Q: The target is a BON domain-containing protein from Burkholderiaceae.

Target sequence: MRSTSSRSSESARLTDAQIAAEAARRLAWDSAVPPGAVRVKVARGRITLSGELQREAQRAAMLEDVTRLFGVTSVADRTVVRQG

Starting nanobody, numbered sequentially: QLQLVESGGGLVQPGGSLRLSCEASGSTISTYTMAWYRQAPGKQRELVAWISPGGITIYADSVKGRFTISRDNAKNTVYLQMNSLRPEDTAIYYCAAFRRKRGGGSQHWGKGTPVTVSS

A model of the two together, with the target as the first chain:
């Protein structure tokens, strides 16, 4: 008995760890987001963002990056913009 | 350059509804991320609702299920439908536009429209 597809349906969906890694990678490459400013946690496809930003445009760029990720069901933004 | 003018604010009783409008001029909003923020007296400005050029939306937890952001690019206008209003929704509401640029991003803000929810 060769089983190929039933387990792959679960492996085809991104895990929370995979979503977190991709979010971190995307934020790190985005020059509009200060390096090291944003921390990412993911649970059941919900991304929680925390940290400190200096401008609302940086927050907007951060949100754009994470809302475009496949597998994200919702975004909670808990970052603080100190100047604004 | 891009200018944003909010309207539709006012005094409303708890449980009521208001529809805010944000009319843009000087440039089309079609490539901008648009958002509504609010600031209550003595508090920091907070994001209320956010909408991408493609229509993906994000809401603050405090307004989710009660507020709806939408955009009409043909009218160069963004809306915030506010239902089931509560006294804690009292604030000045600001429309904002963001567009990514290399090395950073631009941001544009309206002057705000006041909303008071009071019995």

A: All structures and binding outcomes here are predicted from models of the complex, not measured.

Q: What does changing the binder's serine 106 to lysine do?

A: Ser106, in CDR3, only grazes target Ala57. Predicted binding is essentially unchanged, and the starting design remains the reference for comparison. The lysine finds no lasting partner, which probably explains why its charge adds nothing.

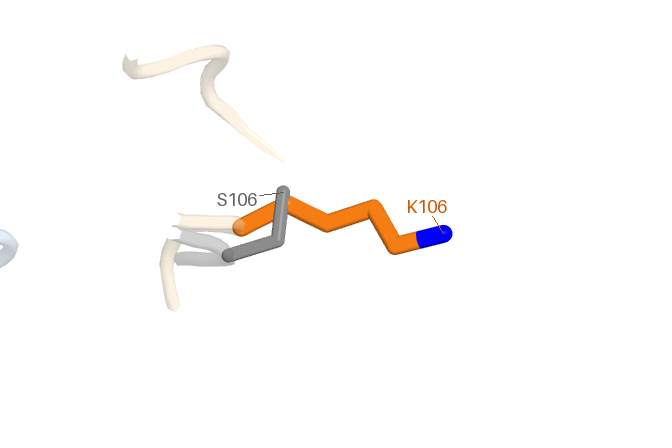
Serine 106 to lysine, with the old side chain gray, the new one orange and no target residues, otherwise blue, close enough to draw. Throughout, dashed lines are the polar contacts of just the one model drawn; the text counts only contacts that most of the models share.

Q: What about arginine 100 to glutamate?

A: Arg100, also in CDR3, forms salt bridges with target Asp30, Glu64 and Asp65, and rests against Ala61 while hydrogen bonding to its backbone. The predicted effect is negative. The mutant cannot be placed reliably, but a carboxylate would plausibly be repelled by this acidic patch.

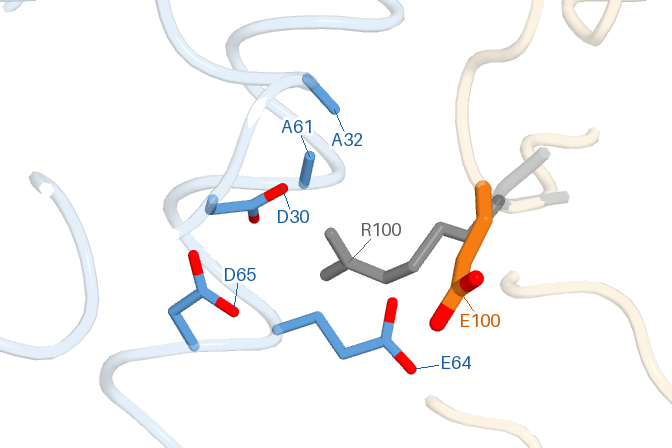
Arginine 100 to glutamate, overlaid on the reference pose, with target Asp30, Glu64 and Asp65.

Q: And glycine 103 to threonine?

A: Gly103 sits in CDR3 without consistently touching the target. The mutant underperforms in silico. Its pose is uncertain, and contacts do not explain the loss, though the loop may need glycine's backbone freedom.

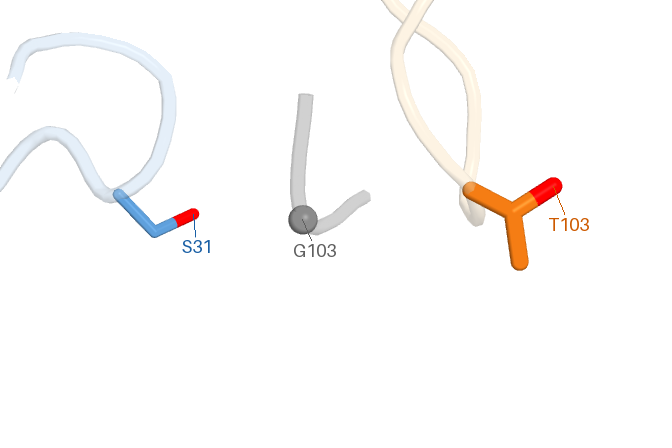
Glycine 103 to threonine, overlaid on the reference pose, with target Ser31.

Q: How does arginine 100 to threonine fare?

A: Arg100 pairs with the target's acidic patch, and replacing it reduces predicted binding. No dependable pose emerges. Threonine can hydrogen bond, but it is uncharged and probably too short to span those carboxylates.

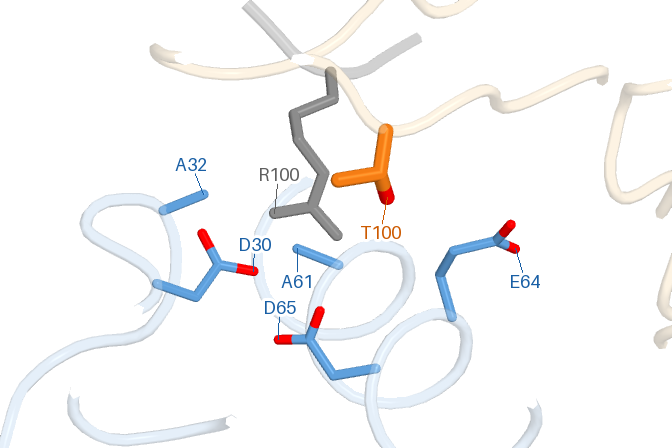
Arginine 100 to threonine, with target Asp30, Glu64 and Asp65.

Q: What happens with tryptophan 50 to serine?

A: Trp50, in CDR2, lies against Leu63, Glu64 and Thr67 on a target helix. The modelled interaction gets much weaker. The mutant's placement is unresolved, but a small hydroxyl side chain presumably cannot cover the surface that the broad indole ring does.

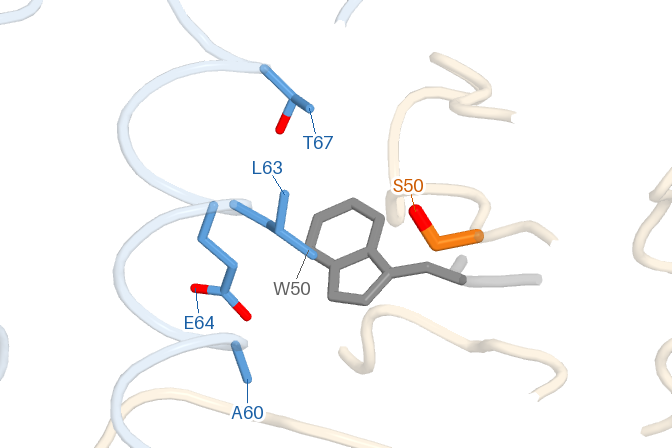
Tryptophan 50 to serine, with target Leu63, Glu64 and Thr67.

Q: And glycine 104 to alanine?

A: Gly104, in CDR3, has no regular partner on the target. The predicted effect is neutral, so the reference is still the starting design. Alanine finds no partner either, suggesting that a methyl group is tolerated here but has nothing to do.

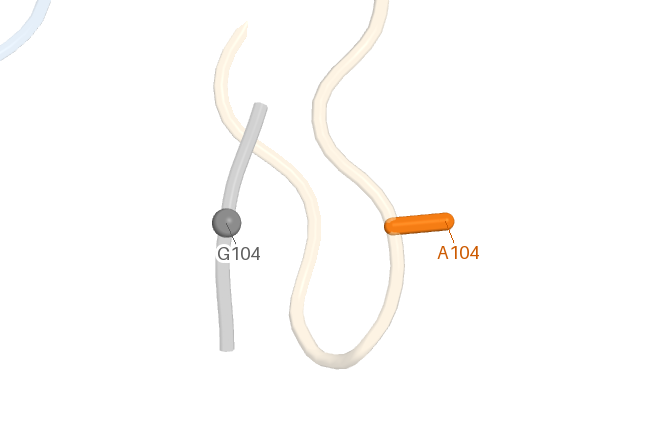
Glycine 104 to alanine, with the reference overlaid on the new pose and no target residue near enough to draw.

Q: What about isoleucine 56 to phenylalanine?

A: Ile56, in CDR2, touches target Thr67. Predicted binding is improved, and this mutant becomes the reference. Phe56 keeps Thr67 and also reaches Ser74 and Val75 on a target strand, so the larger ring appears to bridge helix and strand.

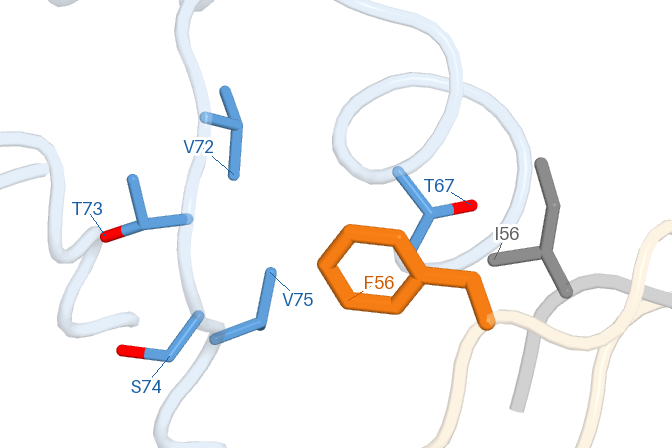
Isoleucine 56 to phenylalanine, with target Thr67, Ser74 and Val75.

Q: On that background, what does arginine 100 to tyrosine do?

A: Arg100 still engages target Asp30, Glu64, Asp65 and Ala61. The mutant scores far below the reference. With no trustworthy pose to inspect, loss of the positive charge is the likeliest explanation.

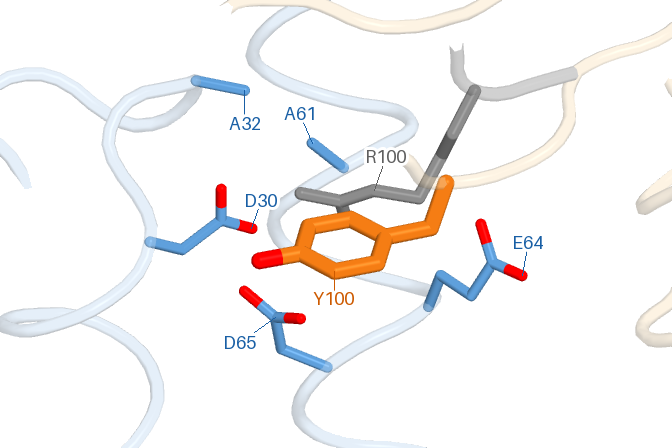
Arginine 100 to tyrosine, with target Asp30, Glu64 and Asp65.

Q: And phenylalanine 56 to leucine?

A: Phe56 spans target Thr67, Ser74 and Val75. The predicted effect is strongly negative, so phenylalanine stays. The mutant has no well-defined placement, but since leucine is also hydrophobic, the ring's reach and flat shape probably matter here.

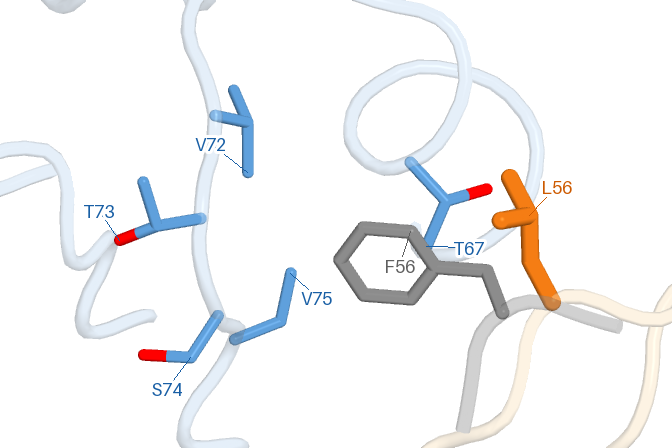
Phenylalanine 56 to leucine, with target Thr67, Ser74 and Val75.

Q: How does isoleucine 58 to leucine compare?

A: Ile58, in CDR2, nestles among target Leu63, Thr67 and Val75. The modelled interaction gets weaker. Leu58 keeps Leu63 and Val75 but loses Thr67, although binder Gln107 gains a hydrogen bond to the backbone of target Ala57. The side chains are the same size, so isoleucine's branching close to the backbone seems to fit better.

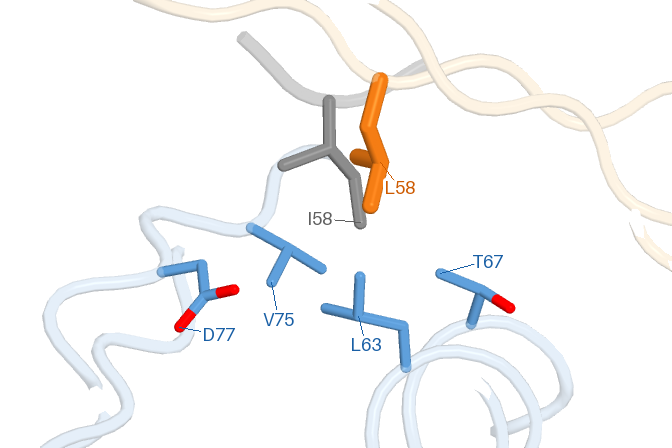
Isoleucine 58 to leucine, with target Leu63, Thr67 and Val75.

Q: What comes of phenylalanine 98 to arginine?

A: Phe98, in CDR3, covers target Glu56, Ala57 and Ala60. Predicted binding is reduced. Arg98 retains Ala60 and forms a salt bridge with target Glu64, but gives up Glu56 and Ala57. Binder Trp109 also loses Glu56, while binder Phe56 picks up target Thr73. The new charge pair apparently cannot repay the lost aromatic packing.

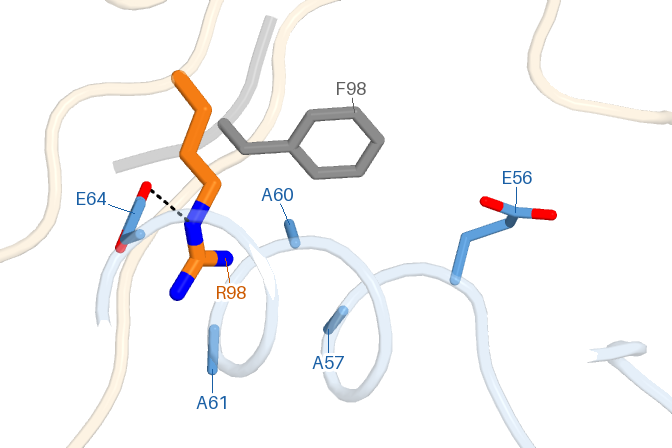
Phenylalanine 98 to arginine, with target Glu56, Ala57, Ala60 and Glu64.

Q: And proline 53 to isoleucine?

A: Pro53, in CDR2, makes no persistent target contact. The mutant outperforms the reference by a wide margin in silico and takes its place. Ile53 merely brushes target Glu64, and binder Gln107 gains a hydrogen bond to the backbone of target Ala57. These contacts hardly explain so large a gain. Removing proline's constraint may let the loop position Trp50, Phe56 and Ile58 more favorably.

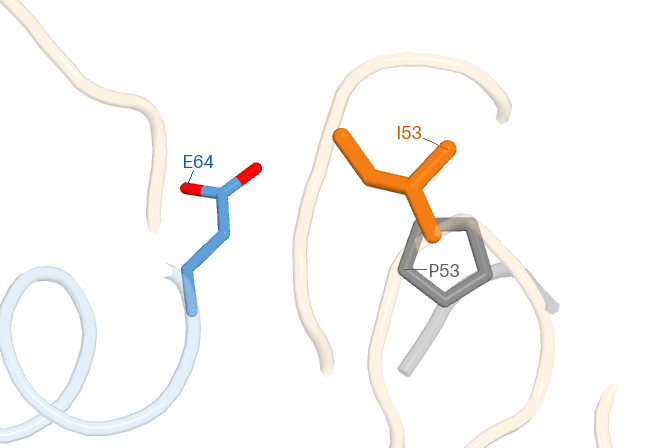
Proline 53 to isoleucine, with target Glu64.

Q: What about glycine 105 to valine?

A: The backbone of Gly105, in CDR3, hydrogen bonds to target Arg55. The predicted effect is positive, and the replacement joins Ile53 and Phe56 in the reference. Val105 trades that bond for contact with target Ala57, from which binder Gln107 disengages. Binder Phe56 regains target Ser74, and Arg100 recovers its hydrogen bond to the backbone of target Ala61. Valine may help by covering a small nonpolar spot and steadying the loop.

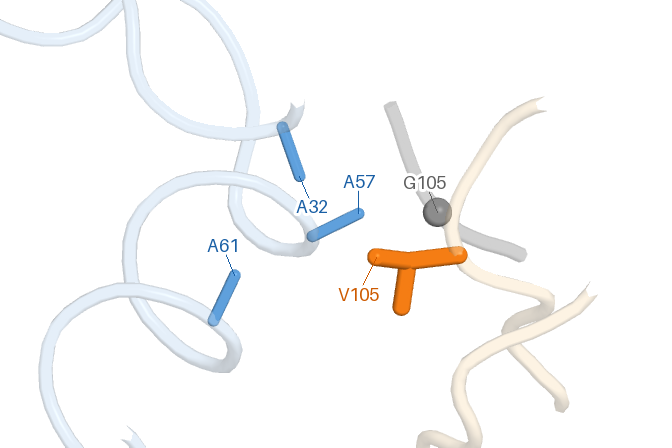
Glycine 105 to valine, with target Ala32, Ala57 and Ala61.

Q: How does arginine 100 to phenylalanine fare?

A: Arg100 holds the target's acidic patch and the Ala61 backbone. Predicted binding is greatly reduced. Phe100 lies against target Ala60, Ala61 and Glu64 without salt bridges or hydrogen bonds. Binder Thr33, Trp50 and Phe98 lose target Glu64, Thr67 and Glu56 respectively, while binder Trp50 gains Ala60 and Phe56 gains Val72. A nonpolar ring probably leaves the carboxylates poorly compensated.

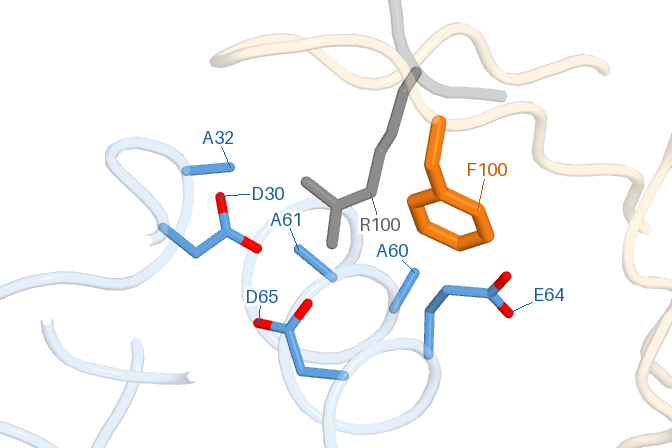
Arginine 100 to phenylalanine, with target Asp30, Ala60, Ala61, Glu64 and Asp65.

Q: And arginine 100 to tyrosine, on the current reference?

A: Arg100 starts with the same salt bridges and backbone bond. The mutant scores below the reference. Here Tyr100 hydrogen bonds to target Asp30, Asp65 and the Ala61 backbone, and leans on Asp30, Ala61 and Glu64. Its hydroxyl seems to recover part of arginine's role, but cannot supply the charge.

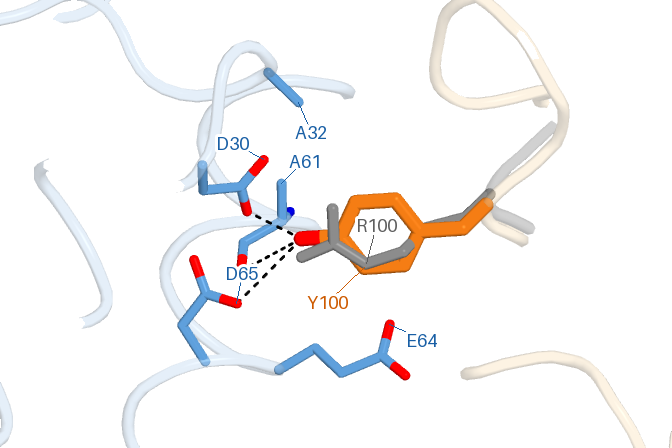
Arginine 100 to tyrosine, with target Asp30, Ala61, Glu64 and Asp65.

Q: What does threonine 33 to asparagine do?

A: Thr33, in CDR1, rests against target Glu64. Predicted binding is about the same, so threonine stays. Asn33 hydrogen bonds to Glu64, while binder Trp50 exchanges target Glu64 and Thr67 for Ala60. Binder Phe56 gains target Val72, binder Phe98 loses target Ala57, and binder Lys64 approaches the similarly charged target Arg46. The gains and losses may simply cancel.

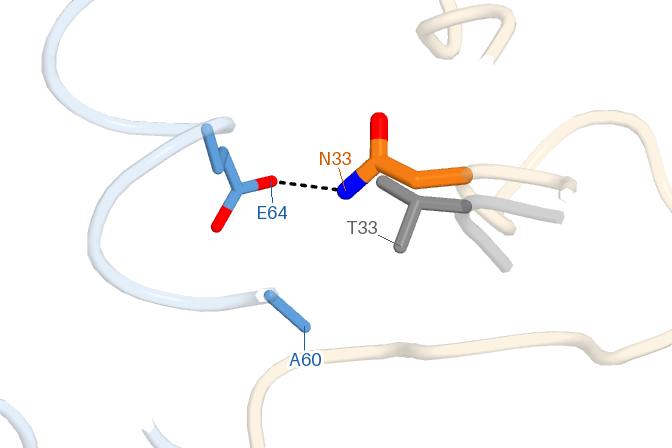
Threonine 33 to asparagine, with target Ala60 and Glu64.

Q: And arginine 100 to leucine?

A: Arg100 links target Asp30, Glu64, Asp65 and Ala61. With leucine, the modelled interaction gets far weaker. Leu100 touches Ala61 and Glu64 but forms no polar bonds. Binder Thr33 loses Glu64, and binder Lys64 nears target Arg46. Hydrophobic bulk again appears a poor substitute for charge.

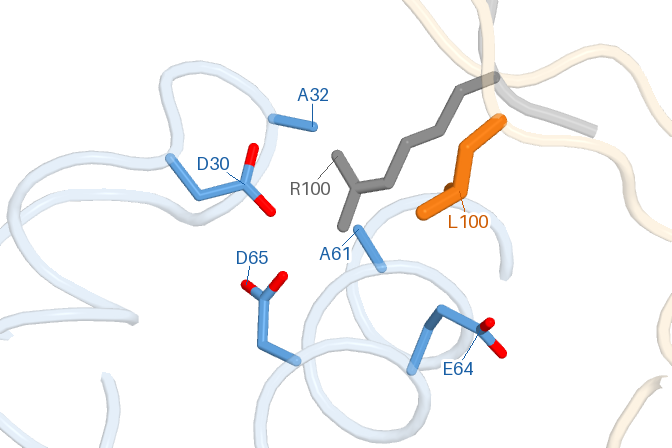
Arginine 100 to leucine, with target Asp30, Ala61, Glu64 and Asp65.

Q: Which design comes out best overall?

A: It combines proline 53 to isoleucine, isoleucine 56 to phenylalanine and glycine 105 to valine. It scores far above the start, and its interface is predicted with confidence.

Final sequence: QLQLVESGGGLVQPGGSLRLSCEASGSTISTYTMAWYRQAPGKQRELVAWISIGGFTIYADSVKGRFTISRDNAKNTVYLQMNSLRPEDTAIYYCAAFRRKRGGVSQHWGKGTPVTVSS

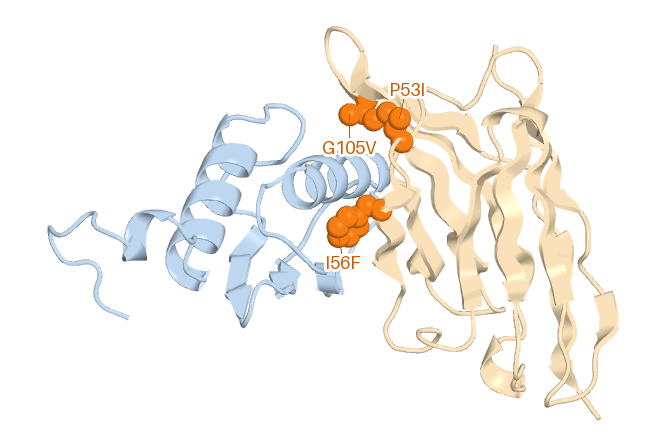
The final complex, with the target pale blue, the binder pale orange and side chains that differ from the start as orange spheres.

Q: What does this target want from a binder?

A: The predictions favor arginine at binder position 100, facing target Asp30, Glu64 and Asp65. They also favor close packing along the helix and adjoining strand: binder Trp50 over Leu63, Glu64 and Thr67, Phe98 over Glu56, Ala57 and Ala60, and Phe56 and Ile58 linking Thr67 to Val75. At the edges, branched hydrophobic residues are preferred, with isoleucine over proline at 53 and valine over glycine at 105.

The modelled framework contributes too, though no replacement tests it: binder Tyr37 and Trp109 meet target Glu56, Leu47 touches target Arg59, and Asp61 pairs with target Arg78.

In the binder, the predictions argue against acidic or neutral residues at 100, trading away the rings at 50, 56 or 98, leucine at 58 and threonine at 103. A new salt bridge or hydrogen bond brings no predicted gain here when it comes at the cost of aromatic packing.